Redesigning an antibody against a death-on-curing family toxin

The starting design was an antibody Fv that sat against a largely helical surface of its target, a type II toxin-antitoxin system death-on-curing family toxin from Actinomycetes. All structures and binding changes described here came from computer prediction, and none was measured in the lab.

Target sequence: MVDYLDREDALTAVEAVLGRPPEIRDHGVLEAALHRPQAQWYGQDIYPDLDTKAAALLLALVGNGPLVEGSKRMGWIATRLFYVLNGRDLRMPHDEVRSLVTRIAAGEEDDVAVVAATLRRYVDAV

Starting design: VH: QVQLKQSGAELMKPGASVKISCKATGYTYKFYRMEWVKQRPGHGLEWIGEIFTKTGRTNYNEKFKGKATLTADTSSNTAYMQLSSLTSEDSAVYYCARRDFIFEPFGPPWINFFWGQGTSVTVSS VL: DIQLTQSPASLSASVGETVTITCRASGNIYDDLAWYQQKQGKSPQLLVYNADNLEDGVPSRFSGSGSGTQYSLKINSLQPEDFGNYYCQHLYRGSATFGGGTKLELK

A model of the two together, with the target as the first chain:
């Protein structure tokens, strides 16, 4: 069974890092991004494993930018917390994180399978 | 911001069990591990184990499997460690420590790490 | 489980000296290493996290370095308050073991 982040989980983590409440540009984009890992088609998960669910979350938060500022930060934080919530730990070199997240934000990376494969290389059980 | 308050000192007989609490106070979010650490007088720090309080998942140092049991109550922000079958070797100060799971490369480094004040357990013969 | 070998176990030094404490991991811990100072009767205090990030409020004479399996804590120009016990801890793979400790004593 997979545990999913809710709005409170994501926003309080970002607030802790920022030291202030984040400003939300689009509440609907935020909710859609947080629910994307649970998306189903004909009763089947569109994202069938933990890594594809994490990739969907990262792509949605970074690519659609639900905050006025800090959507890259929130996207990465939320993705790490999603793994932690599910008994894993994502430990990716900072320069690779910046490269990946920047490409997603620029629209240069949007493939769930490619992102999931990238994340999988750096995920360990905890 | 966050403070960890542990339960008070315990004087115990051999063979008994003891349960130590560690309450997080202040405003806190739920994504953290609570670690437990043993320190005998004049000795170093021994990691006992951890619990991810949001889900109840635990990891134990093999040395303490069967000795320590970690639980948590997220509604009260309290973690617990039970020590069973106490012997004089269990006489020590026990610490809880909290570590939040947030690292990200887009801003200044950020970490929240707090230690409890310690709970002295003395097992008399 | 990944084991940490901390050295030296004890160290005598004078005020004003520079000392280095090392911590060797039995496997790669990907910079997920912390350093603590502990004074007698007190809880440990975080000095360095993620191998080389200095905790807020820790004097700049403390620095951490290393990667992979080899890590160090350096204390420049020792002050009287720096004497005490030092521990490394890895935080990798859910097993968060400590090094054996280093007792830093005034010569």
């Amino acid at each position: 069974m997979v545990d999913y982040l809710d709005r409170e989980d994501a926003l309080t983590a970002v607030e802790a890092v920022l030291g202030r409440p984040p400003e939300i540009r689009d509440h609907g984009v935020l909710e859609a991004a947080l629910h994307r890992p649970q998306a189903q088609w004909y009763g089947q998960d569109i994202y069938p494993d933990l890594d594809t669910k994490a990739a969907a979350l990262l792509l949605a938060l970074v690519g659609n930018g639900p905050l006025v500022e800090g959507s890259k930060r929130m996207g990465w934080i939320a993705t790490r917390l999603f793994y932690v919530l599910n008994g894993r730990d994502l430990r990716m070199p900072h320069d690779e994180v910046r490269s990946l997240v920047t490409r997603i934000a620029a629209g240069e990376e949007d493939d769930v399978a490619v992102v999931a494969a990238t994340l999988r290389r750096y995920v360990d059980a905890v | 911001q966050v403070q960890l308050k542990q339960s008070g000192a315990e004087l115990m007989k051999p063979g008994a069990s003891v349960k130590i609490s560690c309450k997080a106070t202040g405003y806190t979010y739920k994504f953290y591990r609570m670690e437990w650490v043993k320190q005998r007088p004049g000795h170093g720090l021994e990691w006992i184990g951890e619990i991810f309080t949001k889900t109840g998942r635990t990891n134990y140092n093999e040395k303490f499997k069967g000795k320590a049991t970690l639980t948590a109550d997220t509604s009260s922000n309290t973690a617990y460690m039970q020590l069973s079958s106490l012997t004089s070797e269990d006489s020590a100060v026990y610490y809880c420590a909290r570590r939040d799971f947030i690292f990200e490369p887009f801003g200044p480094p950020w970490i929240n790490f707090f230690w409890g004040q310690g709970t002295s357990v003395t097992v008399s013969s | 489980d990944i084991q940490l070998t901390q050295s030296p176990a004890s160290l005598s030094a004078s005020v004003g000296e520079t000392v280095t404490i090392t911590c060797r991991a039995s496997g790669n811990i990907y910079d997920d290493l912390a350093w603590y100072q502990q004074k007698q009767g007190k809880s440990p205090q975080l000095l360095v996290y993620n191998a080389d990030n200095l905790e807020d409020g820790v004097p700049s004479r403390f620095s951490g370095s290393g990667s992979g399996t080899q890590y160090s804590l350096k204390i420049n120009s020792l002050q009287p308050e720096d004497f005490g016990n030092y521990y490394c801890q890895h935080l990798y793979r859910g097993s968060a073991t400590f090094g054996g400790g280093t007792k830093l004593e005034l010569k």

Numbering runs sequentially along each chain. Antibody residues carry a VH or VL label, and unlabelled residues belong to the target.

VH made most of the contacts. Its first two binding loops covered the target's acidic Asp9 and a greasy patch formed by Leu81, Val84 and Leu85, while its long third loop stretched from Ala16 and Val17 past Arg73 to Arg98. VL met Arg91 and Asp124. Each trial altered the parent sequence, meaning the best design up to that point, and was compared with it.

The first trial was VH F52L+F101L. VH Phe52 had rested against the target's Val84 and Leu85, and VH Phe101 against Val84. Together the changes were predicted to boost binding, and both were carried forward. VH Leu52 kept Val84, VH Leu101 made no lasting contact, and VH Lys54 gained a salt bridge to Asp6. Smaller side chains may have let the loops settle more comfortably, though neither change was tested alone.

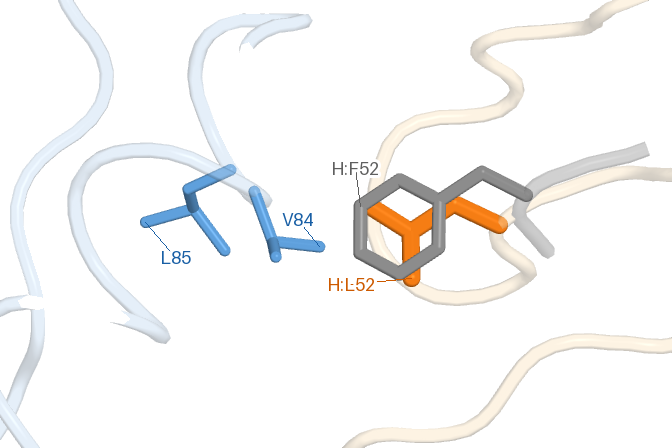
VH F52L beside the target's Val84 and Leu85, with the old side chain in gray, the new one in orange and target residues in blue. These views use one predicted model apiece and draw its polar contacts as dashes; the text follows the consensus of the predictions, so the two can differ.

In VH R33T+I102Y, the arginine had only grazed Val84, while the isoleucine had packed against Val17 and Ile77. Predicted binding stayed about level, so the parent sequence was kept. VH Thr33 had no steady partner, and VH Tyr102 lay against Ala16 instead. A new salt bridge from VH Lys30 to Asp9 came with the loss of the one from VH Lys54 to Asp6, so gains and losses may have cancelled.

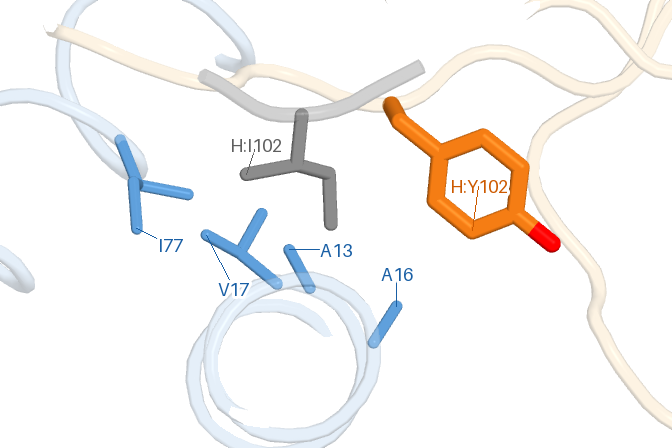
VH I102Y with the target's Ala13, Ala16, Val17 and Ile77.

Next came VH K30R+K54R. VH Lys30 had brushed Glu8, and VH Lys54 had formed salt bridges with Asp6 and Asp9 while touching Leu85. This pair was predicted to boost binding and joined the parent sequence. VH Arg30 now bridged to both aspartates and packed against Glu8, while VH Arg54 retained Asp9 and Leu85. Arginine reaches farther than lysine and offers more hydrogen bond donors, which probably suited this cluster of acids.

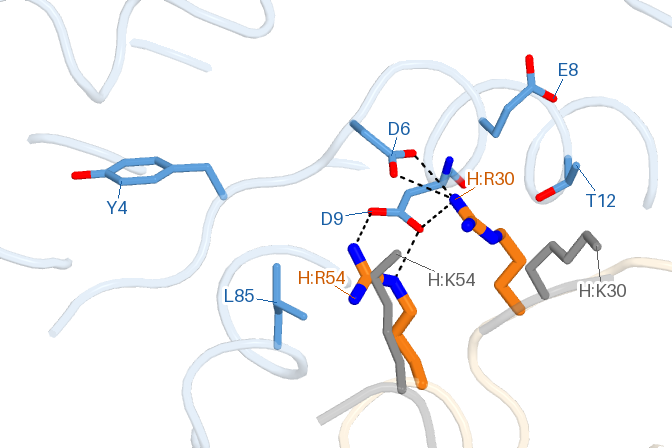
VH K30R+K54R near the target's Asp6, Glu8, Asp9 and Leu85.

VH R30Y+P105D replaced the arginine that paired with Asp6 and Asp9, along with a proline lying against His94, Val97 and Arg98. The combination was predicted to diminish binding and was dropped. The antibody shifted, with VH Tyr30 hydrogen bonding to Glu8 and Asp9, and VH Asp105 finding Arg73 and Trp76. Those new polar contacts apparently did not repay the loss of a positive charge and the proline's packing.

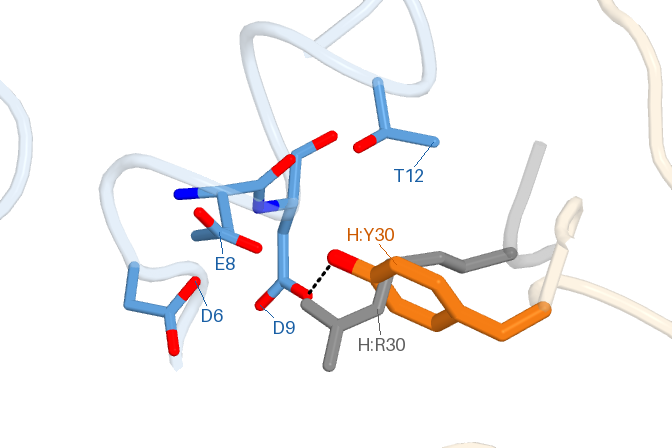
VH R30Y among the target's Asp6, Glu8, Asp9 and Thr12.

The following trial, VH Y29F+VL Y92I, changed two tyrosines that had touched Ala13 and Arg91, respectively. The prediction was for sharply diminished binding, and neither change was kept. In a shifted pose, VH Phe29 had no stable contact, VL Ile92 met Val126, and VH Arg30 lost its bridge to Asp6. Either tyrosine might have helped to position the antibody.

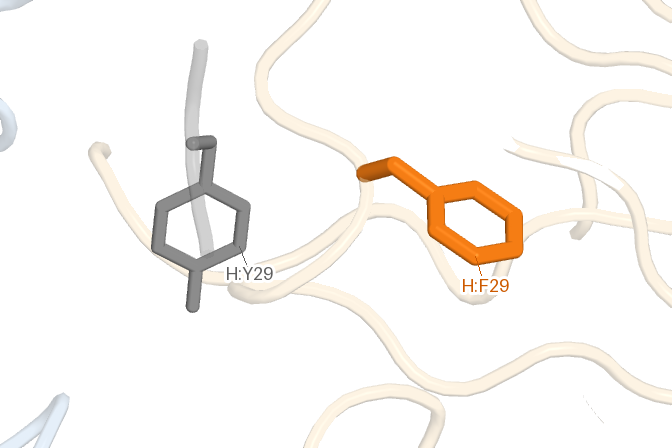
VH Y29F, with the parent binder overlaid on the new pose and no target residue close enough to be drawn.

VH W110K stood alone. The tryptophan had packed against Ala16 and Val17 and hydrogen bonded to the backbone of Ala16. Lysine was predicted to boost binding, and it entered the parent sequence. It made a hydrogen bond to the backbone of Val17, while VH Tyr29 and VH Phe31 picked up Thr12. Removing a bulky ring may have let the antibody reseat along this helix, and a positive charge can suit the exposed carbonyls near a helix's end.

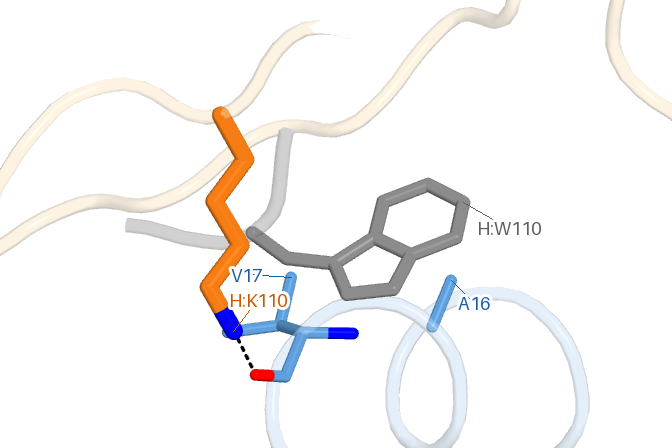
VH W110K next to the target's Ala16 and Val17.

With VH T55N+F103T, the threonine being replaced had touched Asp3 and Leu85, and the phenylalanine had spanned Ile77, Arg80, Leu81 and Val84. There was little predicted difference in binding, and the parent sequence stayed. VH Asn55 hydrogen bonded to Asp3 and the backbone of Leu85. VH Thr103 hydrogen bonded to Arg80 but no longer reached Leu81 or Val84. The added polar contacts may have offset the lost packing.

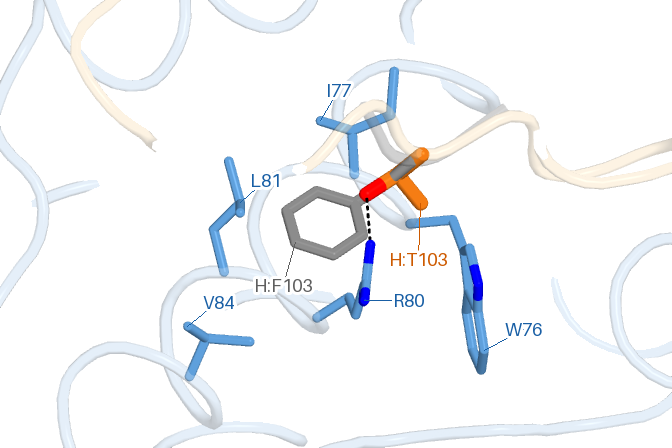
VH F103T with the target's Trp76, Ile77, Arg80, Leu81 and Val84.

VH R54H+F103I changed the same phenylalanine, together with the arginine that bridged to Asp9 and leaned on Leu85. It was predicted to diminish binding greatly and was discarded. VH His54 kept Leu85 but lost the salt bridge, as might be expected of a shorter, mostly neutral side chain. VH Ile103 held Ile77, Arg80 and Leu81 but missed Val84. Both losses could have contributed.

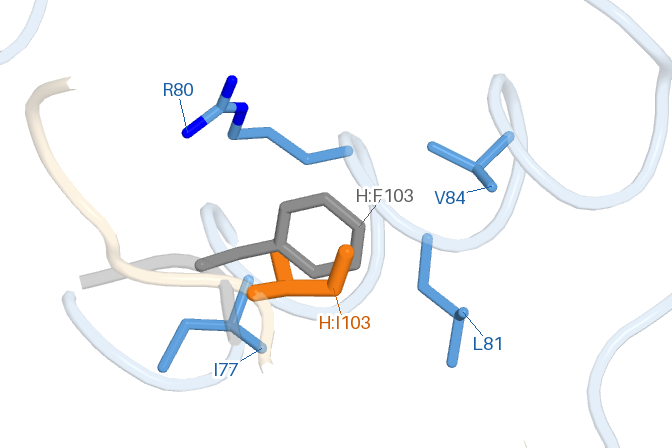
VH F103I facing the target's Ile77, Arg80, Leu81 and Val84.

In VH G107A+VL D32N, the glycine had sat at the fringe of His94 and the aspartate had formed a salt bridge with Arg91. Binding was predicted to be essentially unchanged, leaving the parent sequence in place. VH Ala107 remained marginal, and VL Asn32 hydrogen bonded to Arg91, suggesting that a neutral polar partner could serve there. The backbone hydrogen bond from VH Lys110 also disappeared without an evident net cost.

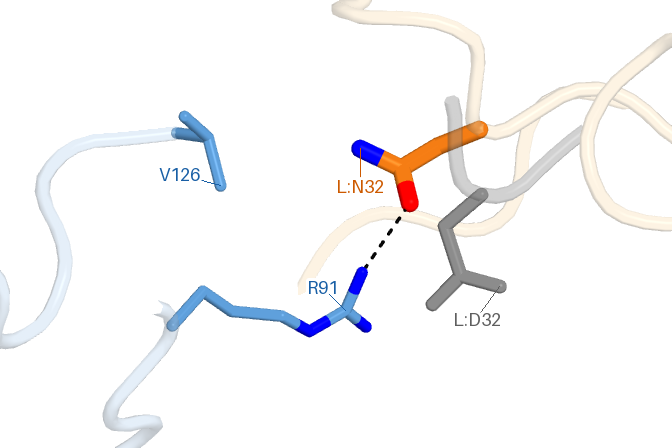
VL D32N near the target's Arg91 and Val126.

VH F103T was then tried by itself, removing the ring that covered Ile77, Arg80, Leu81 and Val84. The change was predicted to diminish binding and was not adopted. Threonine again hydrogen bonded to Arg80 and gave up Leu81 and Val84, so one polar contact seemed a poor trade for broad hydrophobic cover. The result also suggested that VH T55N had compensated when the two were paired.

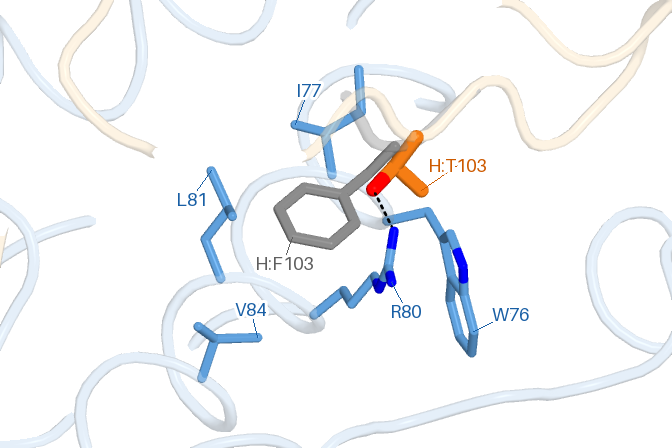
VH F103T on its own, beside the target's Trp76, Ile77, Arg80, Leu81 and Val84.

VH R57G+E104W altered two charged residues. The arginine had bridged to Asp3, hydrogen bonded to the backbone of Leu85 and packed against Leu85 and Asn86, while the glutamate had paired with Arg73. A steep drop in binding was predicted, and the parent sequence was retained. VH Gly57 made no steady contact, and VH Trp104 lay against Val17, Arg73 and Ile77. The extra packing probably could not replace two salt bridges and a backbone hydrogen bond.

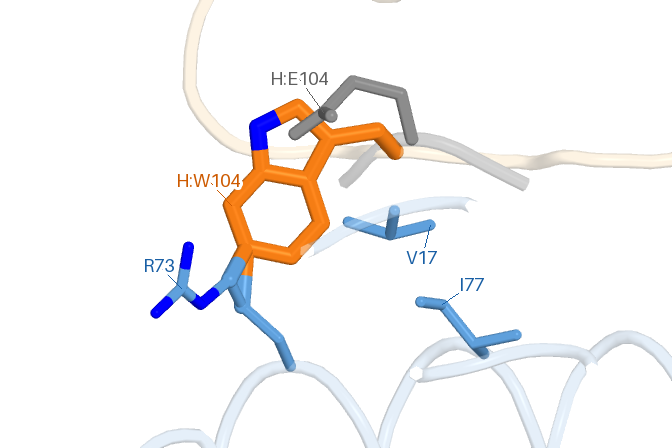
VH E104W with the target's Val17, Arg73 and Ile77.

VL R93L replaced an arginine that touched Asp124 and hydrogen bonded to the backbone of Ala125. It was predicted neither to boost nor to diminish binding appreciably, and it was not carried forward. The leucine settled against Asp89 and Val126. The target's tail may be adaptable enough to accept either kind of side chain.

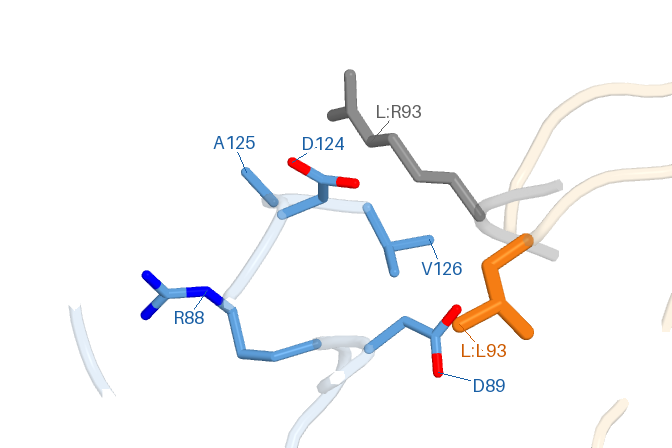
VL R93L among the target's Asp89, Asp124, Ala125 and Val126.

VH F31Y+F103L changed two phenylalanines, the first lying against Asp9, Thr12, Ala13 and Leu81, and the second against Ile77, Arg80, Leu81 and Val84. The pair was predicted to diminish binding substantially and was set aside. VH Tyr31 gained a hydrogen bond to Asp9 but lost Ala13, and VH Leu103 reached only Ile77. Thinner hydrophobic packing was a likely cause, although the hydroxyl's own effect could not be separated.

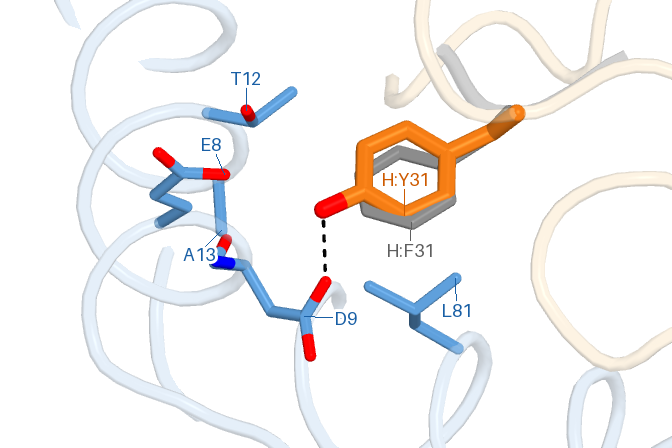
VH F31Y beside the target's Glu8, Asp9, Thr12, Ala13 and Leu81.

In VH F31K+VL Y30L, that same VH Phe31 was replaced along with a tyrosine that only skimmed Arg91. Predicted binding fell a long way, and the parent sequence remained. The antibody took a different pose, with VH Lys31 bridging to Asp3 and Asp9 and hydrogen bonding to the backbone of Tyr4. VL Leu30 only brushed Arg88 and Ala125. Lysine may have been drawn toward the acids at the expense of the ring's packing, though the VL change could also have mattered.

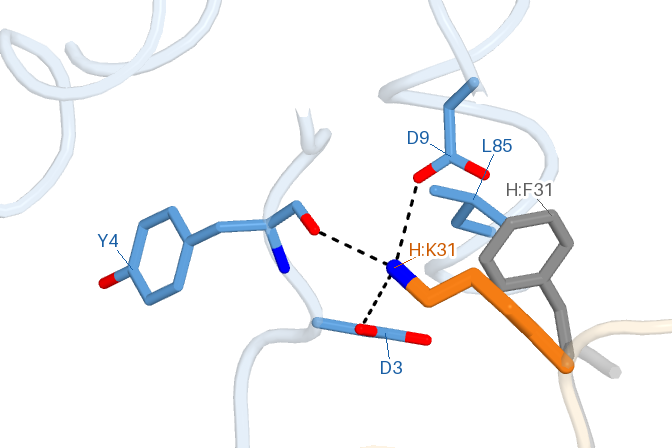
VH F31K near the target's Asp3, Tyr4, Asp9 and Leu85, with the parent binder overlaid on the new pose.

The best design overall carried VH K30R+F52L+K54R+F101L+W110K, with VL unchanged. It was predicted to bind far better than the starting design, and its interface was modelled with confidence.

Final design: VH: QVQLKQSGAELMKPGASVKISCKATGYTYRFYRMEWVKQRPGHGLEWIGEILTRTGRTNYNEKFKGKATLTADTSSNTAYMQLSSLTSEDSAVYYCARRDLIFEPFGPPKINFFWGQGTSVTVSS VL: DIQLTQSPASLSASVGETVTITCRASGNIYDDLAWYQQKQGKSPQLLVYNADNLEDGVPSRFSGSGSGTQYSLKINSLQPEDFGNYYCQHLYRGSATFGGGTKLELK

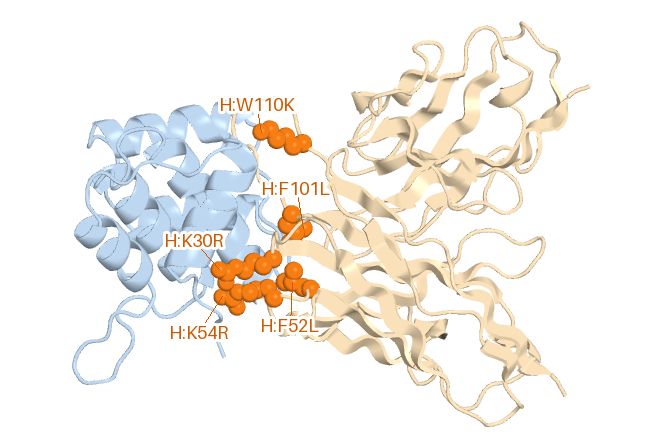
The whole final complex, with the target in pale blue, the antibody in pale orange and side chains that differ from the start as orange spheres.

Taken together, the predictions favored hydrophobic cover flanked by matching charges. Phenylalanine at VH 103 spanned the target's Ile77, Arg80, Leu81 and Val84, a reach that threonine, isoleucine and leucine all failed to match. Phenylalanine at VH 31 covered Thr12, Ala13 and Leu81, while leucine sufficed at VH 52 and VH 101. Around this core, the favored design placed arginines at VH 30, VH 54 and VH 57 against the acidic Asp3, Glu8 and Asp9, glutamate at VH 104 against Arg73, and VH Phe106 against Val97, Arg98 and Val101. Lysine was preferred to tryptophan at VH 110, whereas VL 32 and VL 93 appeared tolerant.

The predictions argued against shrinking VH Phe103. Less certainly, because those changes came in pairs, they also argued against replacing VH Phe31, removing the VH charges that faced the target's acids and Arg73, or disturbing VH Tyr29, VH Pro105 and VL Tyr92.